Editing a Minibinder Against Actin

The target is actin from rosids.

Target sequence: MDFDEKQAVVCDNGSGLVKAGFAGDDAPCVVFPSVIGWPRNKHAMIGIGQKEMYLGDEAQARRGVLRLSYPIDHGMVRDWEAMERLWQHTFEKELRVSIEERPVLLTEPPLNPKFNKEKMVEIMFEAFEIPATYVAIQAVLSLYASGRTTGKTKSYL

Starting binder sequence: RRRSEKKREKYRFMIEMNDALDALALYHGEKDEAGEFDFEEFLEDVKEAFKEIDKKIEDEEVKEEVDEYFREVIKMLKQVFEQ

Predicted complex (target, then binder):
């Protein structure tokens, strides 16, 4: 019995680390720093293949020549333009999926303002054109991860 | 402008459905700790909550888009919890 449906993407956007993977897996597939950087001076960048910006580990490795931005503070997004770029990096470069074909589970901190949740949903549909999103309180995400054994009393394989 | 207002209304209802799902997941998760979790019961509670929210939607275009979201969420929950 082969399921051709794609797993939902799970993305836990922390202030220090992004943790992302697929629903049903025991652990995140990727973990990287929640940071984005732009060159301080275009003329200081040397070599073929220089980028206009760097994310995650690449940004951290080049911090001496970059202006760094940290989109998330205490679990809350403070820079939506940077956050959108961080999500794009997560989906395209780290997970390497066609995100428009997958539902996305996101995390939010406790007491997240309603505006922030609304903005997260808006960006997922407008920028990434995903079929569905669910923004879950972090405690609920842990439940989904542990409860993926639907019918614990029924499925003893 | 009217289109922008409809998008904001759509997202507001999606958020309301999202909040209801959180509450139900926490409630049924307490049952899971006691070994009493029943996915069919959970799913029926979710569908009932979504129906109550759907009744509040007056604009037909908004209602259609929120219904599509509802169907996709139900499909996603089945993928996570069913085999």
């Amino acid at each position: 019995m082969d399921f051709d449906e794609k797993q939902a993407v799970v993305c836990d956007n922390g202030s220090g680390l992004v943790k992302a993977g697929f629903a049903g897996d025991d652990a995140p597939c990727v973990v990287f720093p929640s940071v984005i950087g732009w060159p301080r001076n275009k003329h200081a960048m040397i070599g073929i293949g220089q980028k206009e910006m760097y994310l995650g580990d690449e940004a951290q490795a080049r911090r001496g020549v970059l202006r760094l931005s940290y989109p998330i503070d205490h679990g809350m997004v403070r820079d939506w333009e940077a956050m959108e770029r961080l999500w794009q990096h997560t989906f395209e470069k780290e997970l390497r999926v066609s995100i428009e074909e997958r539902p996305v589970l996101l995390t939010e901190p406790p007491l997240n303002p309603k505006f922030n949740k609304e903005k997260m949903v808006e960006i997922m549909f407008e920028a990434f054109e995903i079929p569905a999103t669910y923004v879950a309180i972090q405690a609920v995400l842990s439940l989904y991860a542990s409860g993926r054994t639907t019918g614990k009393t029924k499925s003893y394989l | 402008r009217r289109r922008s207002e409809k998008k904001r209304e759509k997202y507001r209802f999606m958020i309301e459905m999202n909040d209801a799902l959180d509450a139900l997941a926490l409630y049924h998760g307490e049952k899971d700790e006691a070994g009493e979790f029943d996915f069919e019961e959970f799913l029926e509670d979710v569908k009932e909550a979504f129906k109550e929210i759907d009744k509040k939607i007056e604009d037909e275009e908004v209602k259609e888009e929120v219904d599509e979201y509802f169907r996709e969420v139900i499909k996603m929950l089945k993928q996570v919890f069913e085999q």

Nothing here is measured: every structure and every effect on binding is a computed prediction.

Candidate 1. What does L21V/L77M do to the binding of the starting design?

Result: It leaves predicted binding about unchanged. On the binder's first helix, V21 rests against target Y134 as leucine does. On the third helix, L77 only grazes target Y144, and M77 makes no lasting contact. Both edits keep a hydrophobic side chain, which may be why they are tolerated. The starting design remains the current lead.

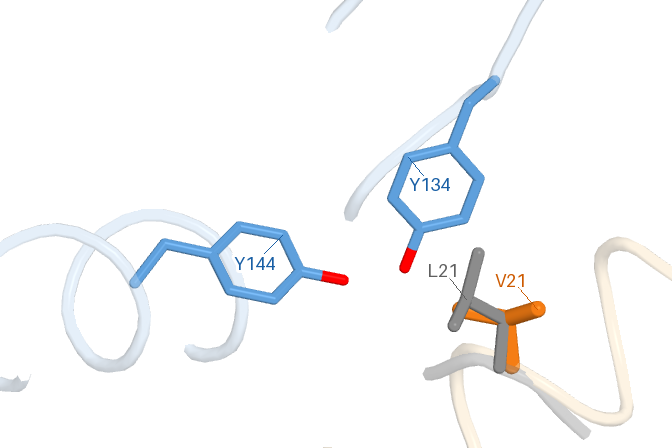
L21V beside target Y134 and Y144, with the old side chain in gray, the new one in orange and target residues in blue. Each close-up shows one of several predicted models, with close polar atoms joined by dashes; the discussion ignores those that don't recur across predictions.

Candidate 2. Does binding get worse or better with N18A?

Result: Worse, most likely. On the first helix, N18 lies against target Y134 and V135 and hydrogen bonds to the V135 backbone. Alanine keeps only the Y134 contact, so it is probably too short to fill this site. The edit is dropped.

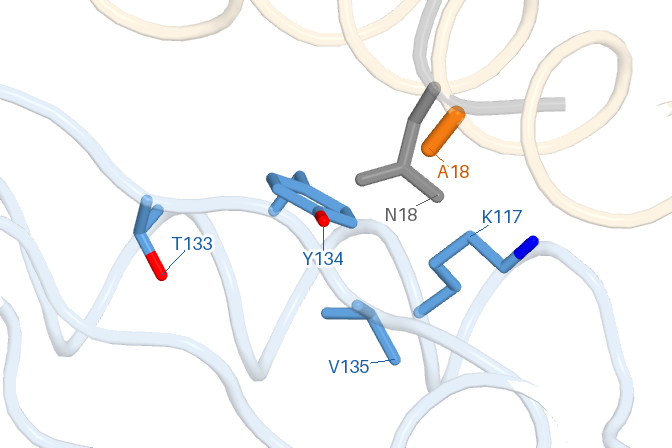
N18A with target K117, T133, Y134 and V135.

Candidate 3. What would you expect if F81M were applied to the binder?

Result: Expect stronger binding, probably. Both side chains meet target Y144 from the end of the third helix. Elsewhere, binder D22 gains a salt bridge to target K117 and stops packing against Y134. Flexible methionine may settle against Y144 more easily than a rigid ring, though the contacts do not establish this. F81M becomes the current lead.

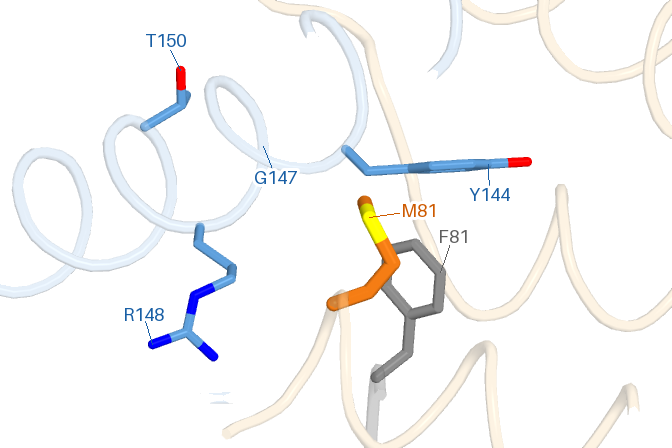
F81M with target Y144, G147, R148 and T150.

Candidate 4. Does the D22W variant bind better or worse than the current lead?

Result: Far worse; predicted binding drops sharply. Although it sits near the like charge of target E108, D22 on the first helix forms a salt bridge with K117, hydrogen bonds to Y134 and touches I137. With tryptophan, the binder cannot be placed reliably on the target. The large ring plausibly does not fit this partly polar site, and the edit is dropped.

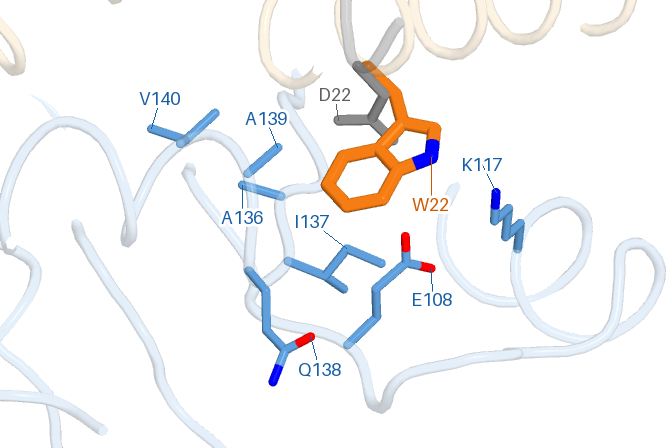
D22W with target E108, K117, I137 and V140.

Candidate 5. What does L21Q do to the binder's affinity for the target?

Result: It greatly lowers the computed affinity. Glutamine keeps leucine's contact with target Y134 and even adds a hydrogen bond to Y144, so the contacts alone do not explain the loss. Since valine is tolerated here, a reasonable inference is that burying a polar amide costs more than the new bond repays. L21 stays.

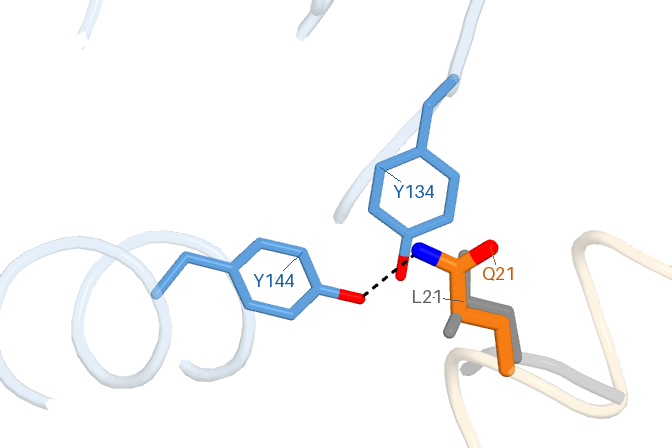
L21Q with target Y134 and Y144.

Candidate 6. What, if anything, would you expect L26V/Q79E to do to the strength of binding?

Result: Probably weaken it, and by a lot. On the first helix, L26 sits against target V140, while the shorter valine only brushes I137 and V140. On the third helix, Q79 touches target Q7 and hydrogen bonds to the backbone of K6 and A8, while glutamate hardly reaches K6. Unlike glutamine, its charged side chain cannot donate a hydrogen bond. Either loss could be responsible, and neither edit is kept.

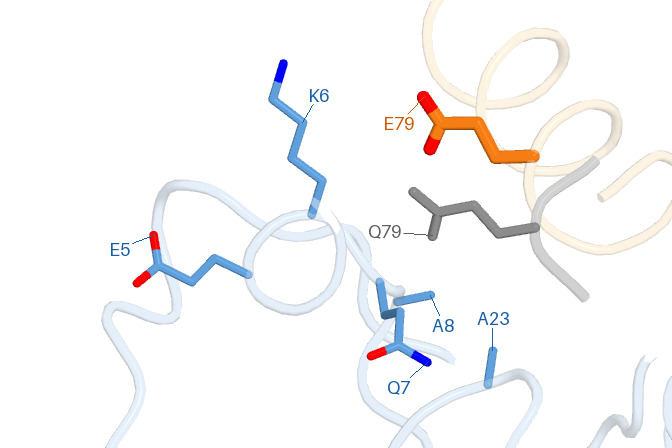
Q79E with target K6, Q7, A8 and A23.

Candidate 7. How does M76V/V80P affect binding?

Result: It severely impairs modelled binding. In the current lead, M76 nestles among target A8, P103, V104, L105 and Y134, and binder V80 touches target Y144. The variant has no dependable bound arrangement. Valine may be too short for methionine's hydrophobic patch, and proline may distort the third helix, but the two effects cannot be separated. Both edits are dropped.

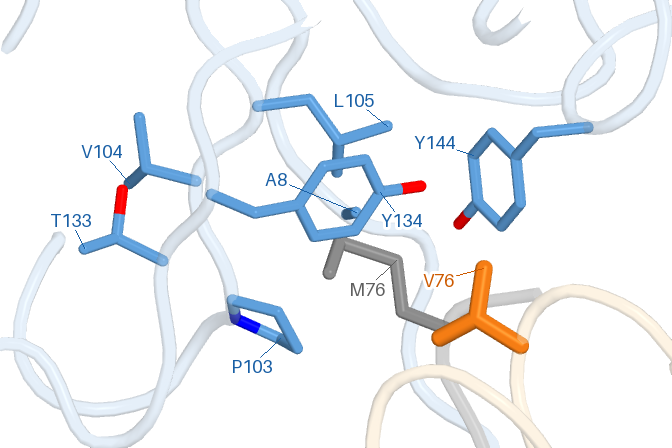
M76V with target A8, P103, V104, L105 and Y134.

Candidate 8. Can you tell whether binding gets worse or better with Y69N?

Result: Much better, most likely. Like tyrosine, asparagine at this third-helix position touches target A132 and hydrogen bonds to the T133 backbone. Elsewhere, binder Y11, D22 and F37 gain packing against target V121, V140 and Y144 respectively, while D22 loses its salt bridge to target K117. The smaller side chain may let the binder seat more closely while preserving the backbone bond. Y69N joins F81M in the current lead.

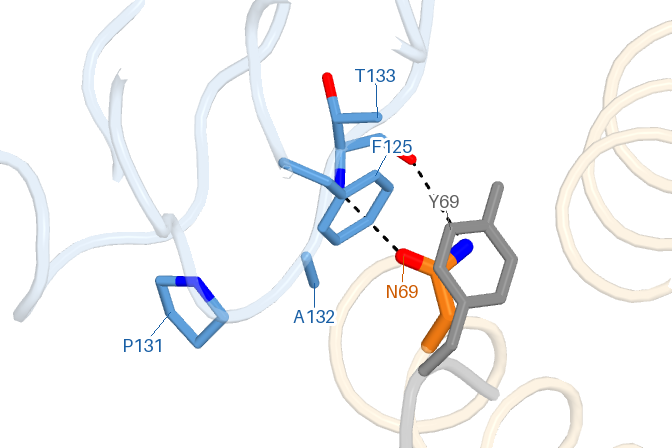
Y69N with target F125, P131, A132 and T133.

Candidate 9. What would you expect from applying F37L to the current lead?

Result: Expect roughly unchanged binding. Leucine in this binder loop meets target Y144 as phenylalanine does, suggesting that an aromatic ring is not required. Binder K75 gains a salt bridge to target E5, but binder E72 also comes near that negative charge, and the two effects may offset each other. F37 stays.

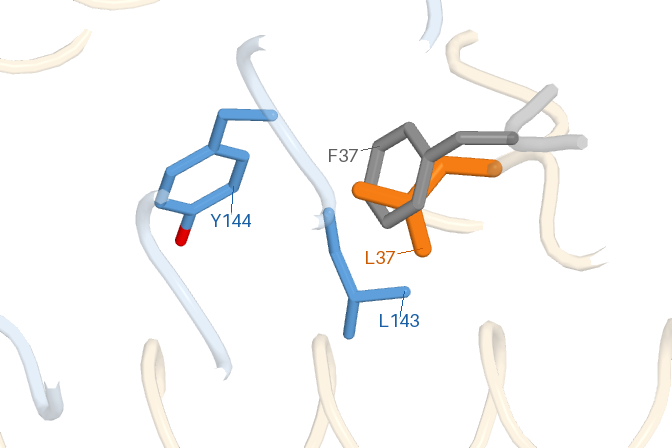
F37L with target L143 and Y144.

Candidate 10. Would N18M/D22N bind the target better or worse than the current lead?

Result: Better; predicted binding improves. M18 gives up the hydrogen bond to the target V135 backbone but extends its packing from Y134 and V135 to V121 and T133. N22 keeps the hydrogen bonds to target Y134 and the I137 backbone, adds one to the V135 backbone, and removes a negative charge near E108. Binder M76 loses contact with target Y134.

The edits appear complementary, with methionine covering hydrophobic surface while the neutral amide takes over the bond to target V135. Neither is tried alone, so the credit is shared, and both enter the current lead.

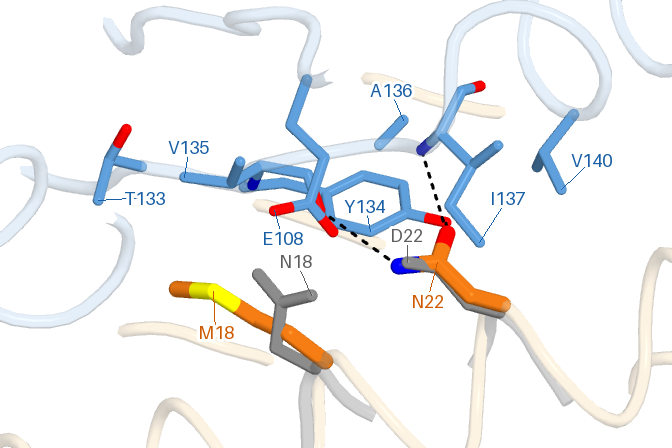
N18M/D22N with target E108, T133, Y134, V135 and I137.

Candidate 11. What does E72D do to affinity?

Result: Nothing meaningful; computed affinity holds steady. Aspartate keeps glutamate's charge and its contact with target A132, so the extra length seems unimportant at this third-helix position. The current lead is unchanged.

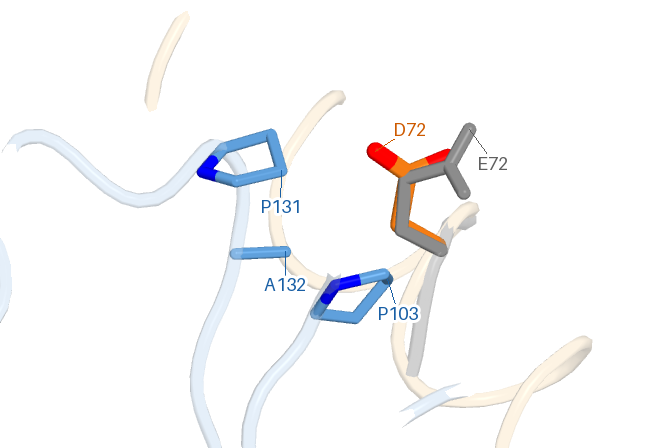
E72D with target P103, P131 and A132.

Candidate 12. What would you expect Q79T to do to binding strength, if anything?

Result: Probably nothing. In the current lead, Q79 touches target M1 and A23, hydrogen bonds to the A8 backbone and shares a backbone-to-backbone bond with G24. Threonine retains only the A23 contact. These hydrogen bonds therefore seem dispensable, hinting that candidate 6 suffers from the new charge or from L26V, although it is built on an earlier lead. Q79 stays.

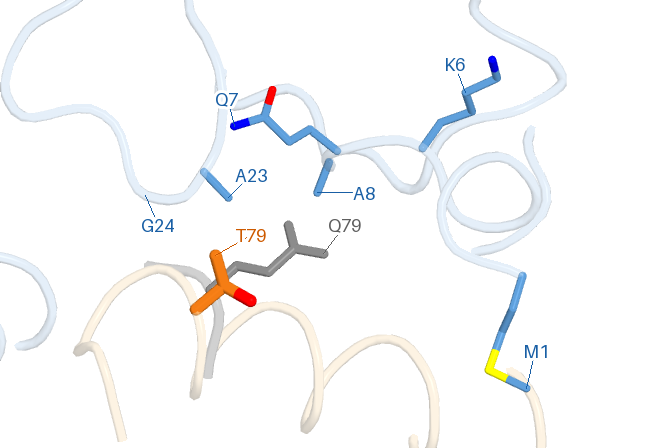
Q79T with target M1, A8, A23 and G24.

Candidate 13. What effect does R12I have on binding?

Result: It leaves predicted binding essentially as it is. Arginine and isoleucine both merely skim target E118 from the first helix. Despite their opposite charges, binder R12 and target E118 form no steady salt bridge, so there is apparently little to lose. The edit is not kept.

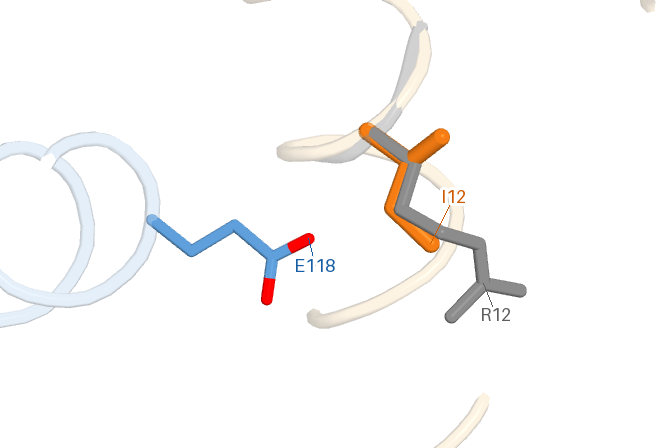
R12I with target E118.

Candidate 14. Is binding worse or better with the N22V/E82N variant?

Result: Worse, most likely. V22 lies against target Y134, A136 and V140, but its side chain cannot make asparagine's hydrogen bonds to Y134 and the backbone of V135 and I137. Position 82, in the binder's tail, has only a glancing contact with target R148 either way. The lost bonds are the likelier cause, though the paired edits leave this unproven. Both are dropped.

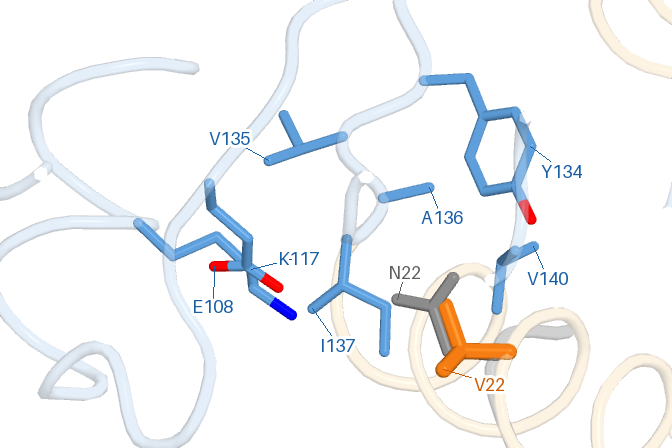
N22V with target Y134, V135, A136, I137 and V140.

Candidate 15. What would you expect if the binder carried G35T?

Result: Expect about the same binding. Neither glycine nor threonine at this loop position holds a contact with the target, and the loop seems to accommodate the added side chain. G35 stays.

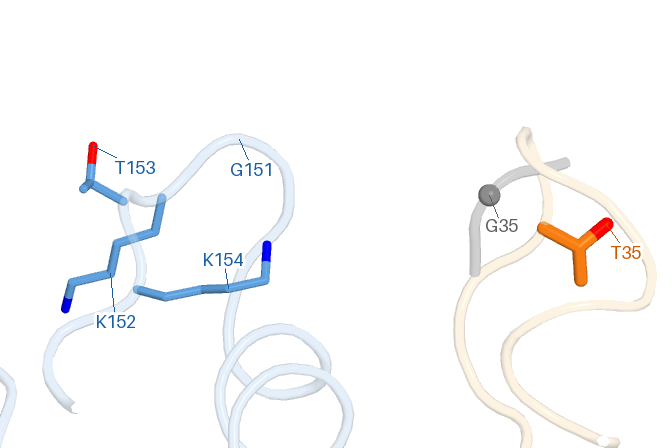
G35T with target G151, K152, T153 and K154.

Candidate 16. Compared with the current lead, does E36P bind better or worse?

Result: Neither; it is predicted to be about the same. In the same loop, E36 grazes target T150 and G151, while proline grazes only T150. Losing a charge and stiffening the backbone appear to matter little at this edge of the interface. The edit is not carried forward.

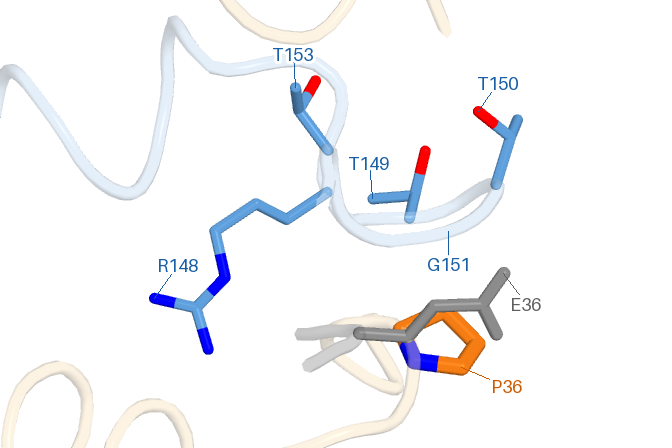
E36P with target R148, T150 and G151.

Candidate 17. What does K31N/E82D do to affinity for the target?

Result: Nothing of note; modelled affinity holds steady. Position 31 on the first helix has no lasting target contact with either side chain. D82 settles against target R148, which glutamate scarcely reaches, but the closer contact brings no evident benefit in this pair. Neither edit is kept.

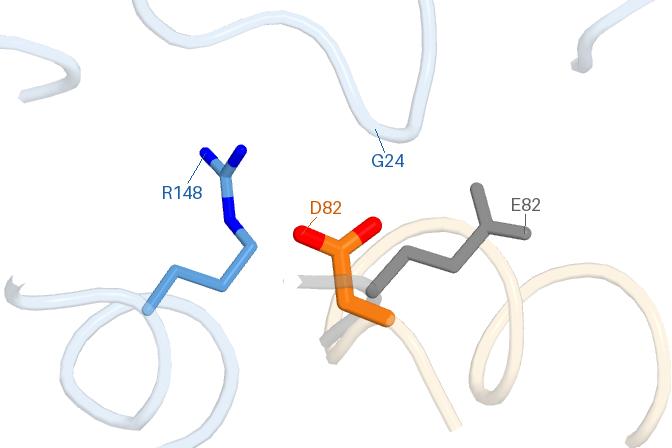
E82D with target G24 and R148.

The best design overall is candidate 10, which carries N18M/D22N/Y69N/F81M. It is predicted to bind far better than the starting design, and its interface is modelled with confidence.

Final sequence: RRRSEKKREKYRFMIEMMDALNALALYHGEKDEAGEFDFEEFLEDVKEAFKEIDKKIEDEEVKEEVDENFREVIKMLKQVMEQ

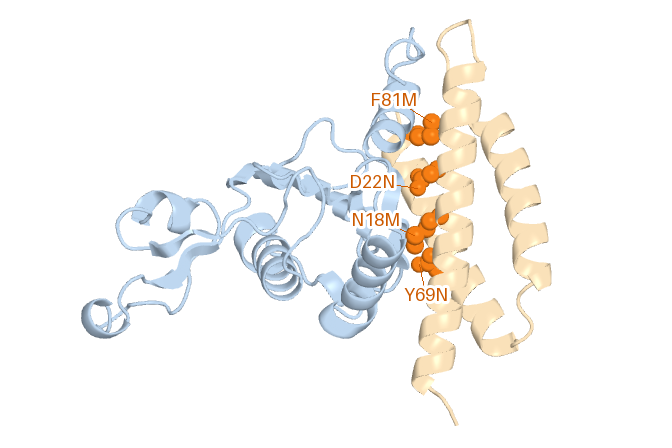
The whole final complex, with the target in pale blue, the binder in pale orange and the side chains of N18M/D22N/Y69N/F81M as orange spheres.

The predictions favor a binder that covers the hydrophobic surface around target Y134 and Y144 and offers small neutral amides to the nearby backbone. On the first helix, this means a long hydrophobic M18 paired with N22, which bonds to target Y134, V135 and I137 without placing a like charge beside E108. It also means a nonpolar residue at binder position 21. On the third helix, the predictions prefer compact N69 at the target T133 backbone and flexible M81 against target Y144.

Binder L26, M76 and V80 are best retained as hydrophobic contacts, though the evidence comes only from paired edits. Binder Y11, M14 and I15 cover the target helix around V121 and F125, flanked by salt bridges from binder K7 to target E126 and from binder D19 to target K114 and K117, but no candidate tests these positions. The edits tried at binder positions 12, 31, 35, 36, 37, 72 and 77 make little difference, as do Q79T and E82D.

The predictions argue against alanine at binder position 18, glutamine at 21 and tryptophan at 22, and against the combinations L26V/Q79E, M76V/V80P and N22V/E82N.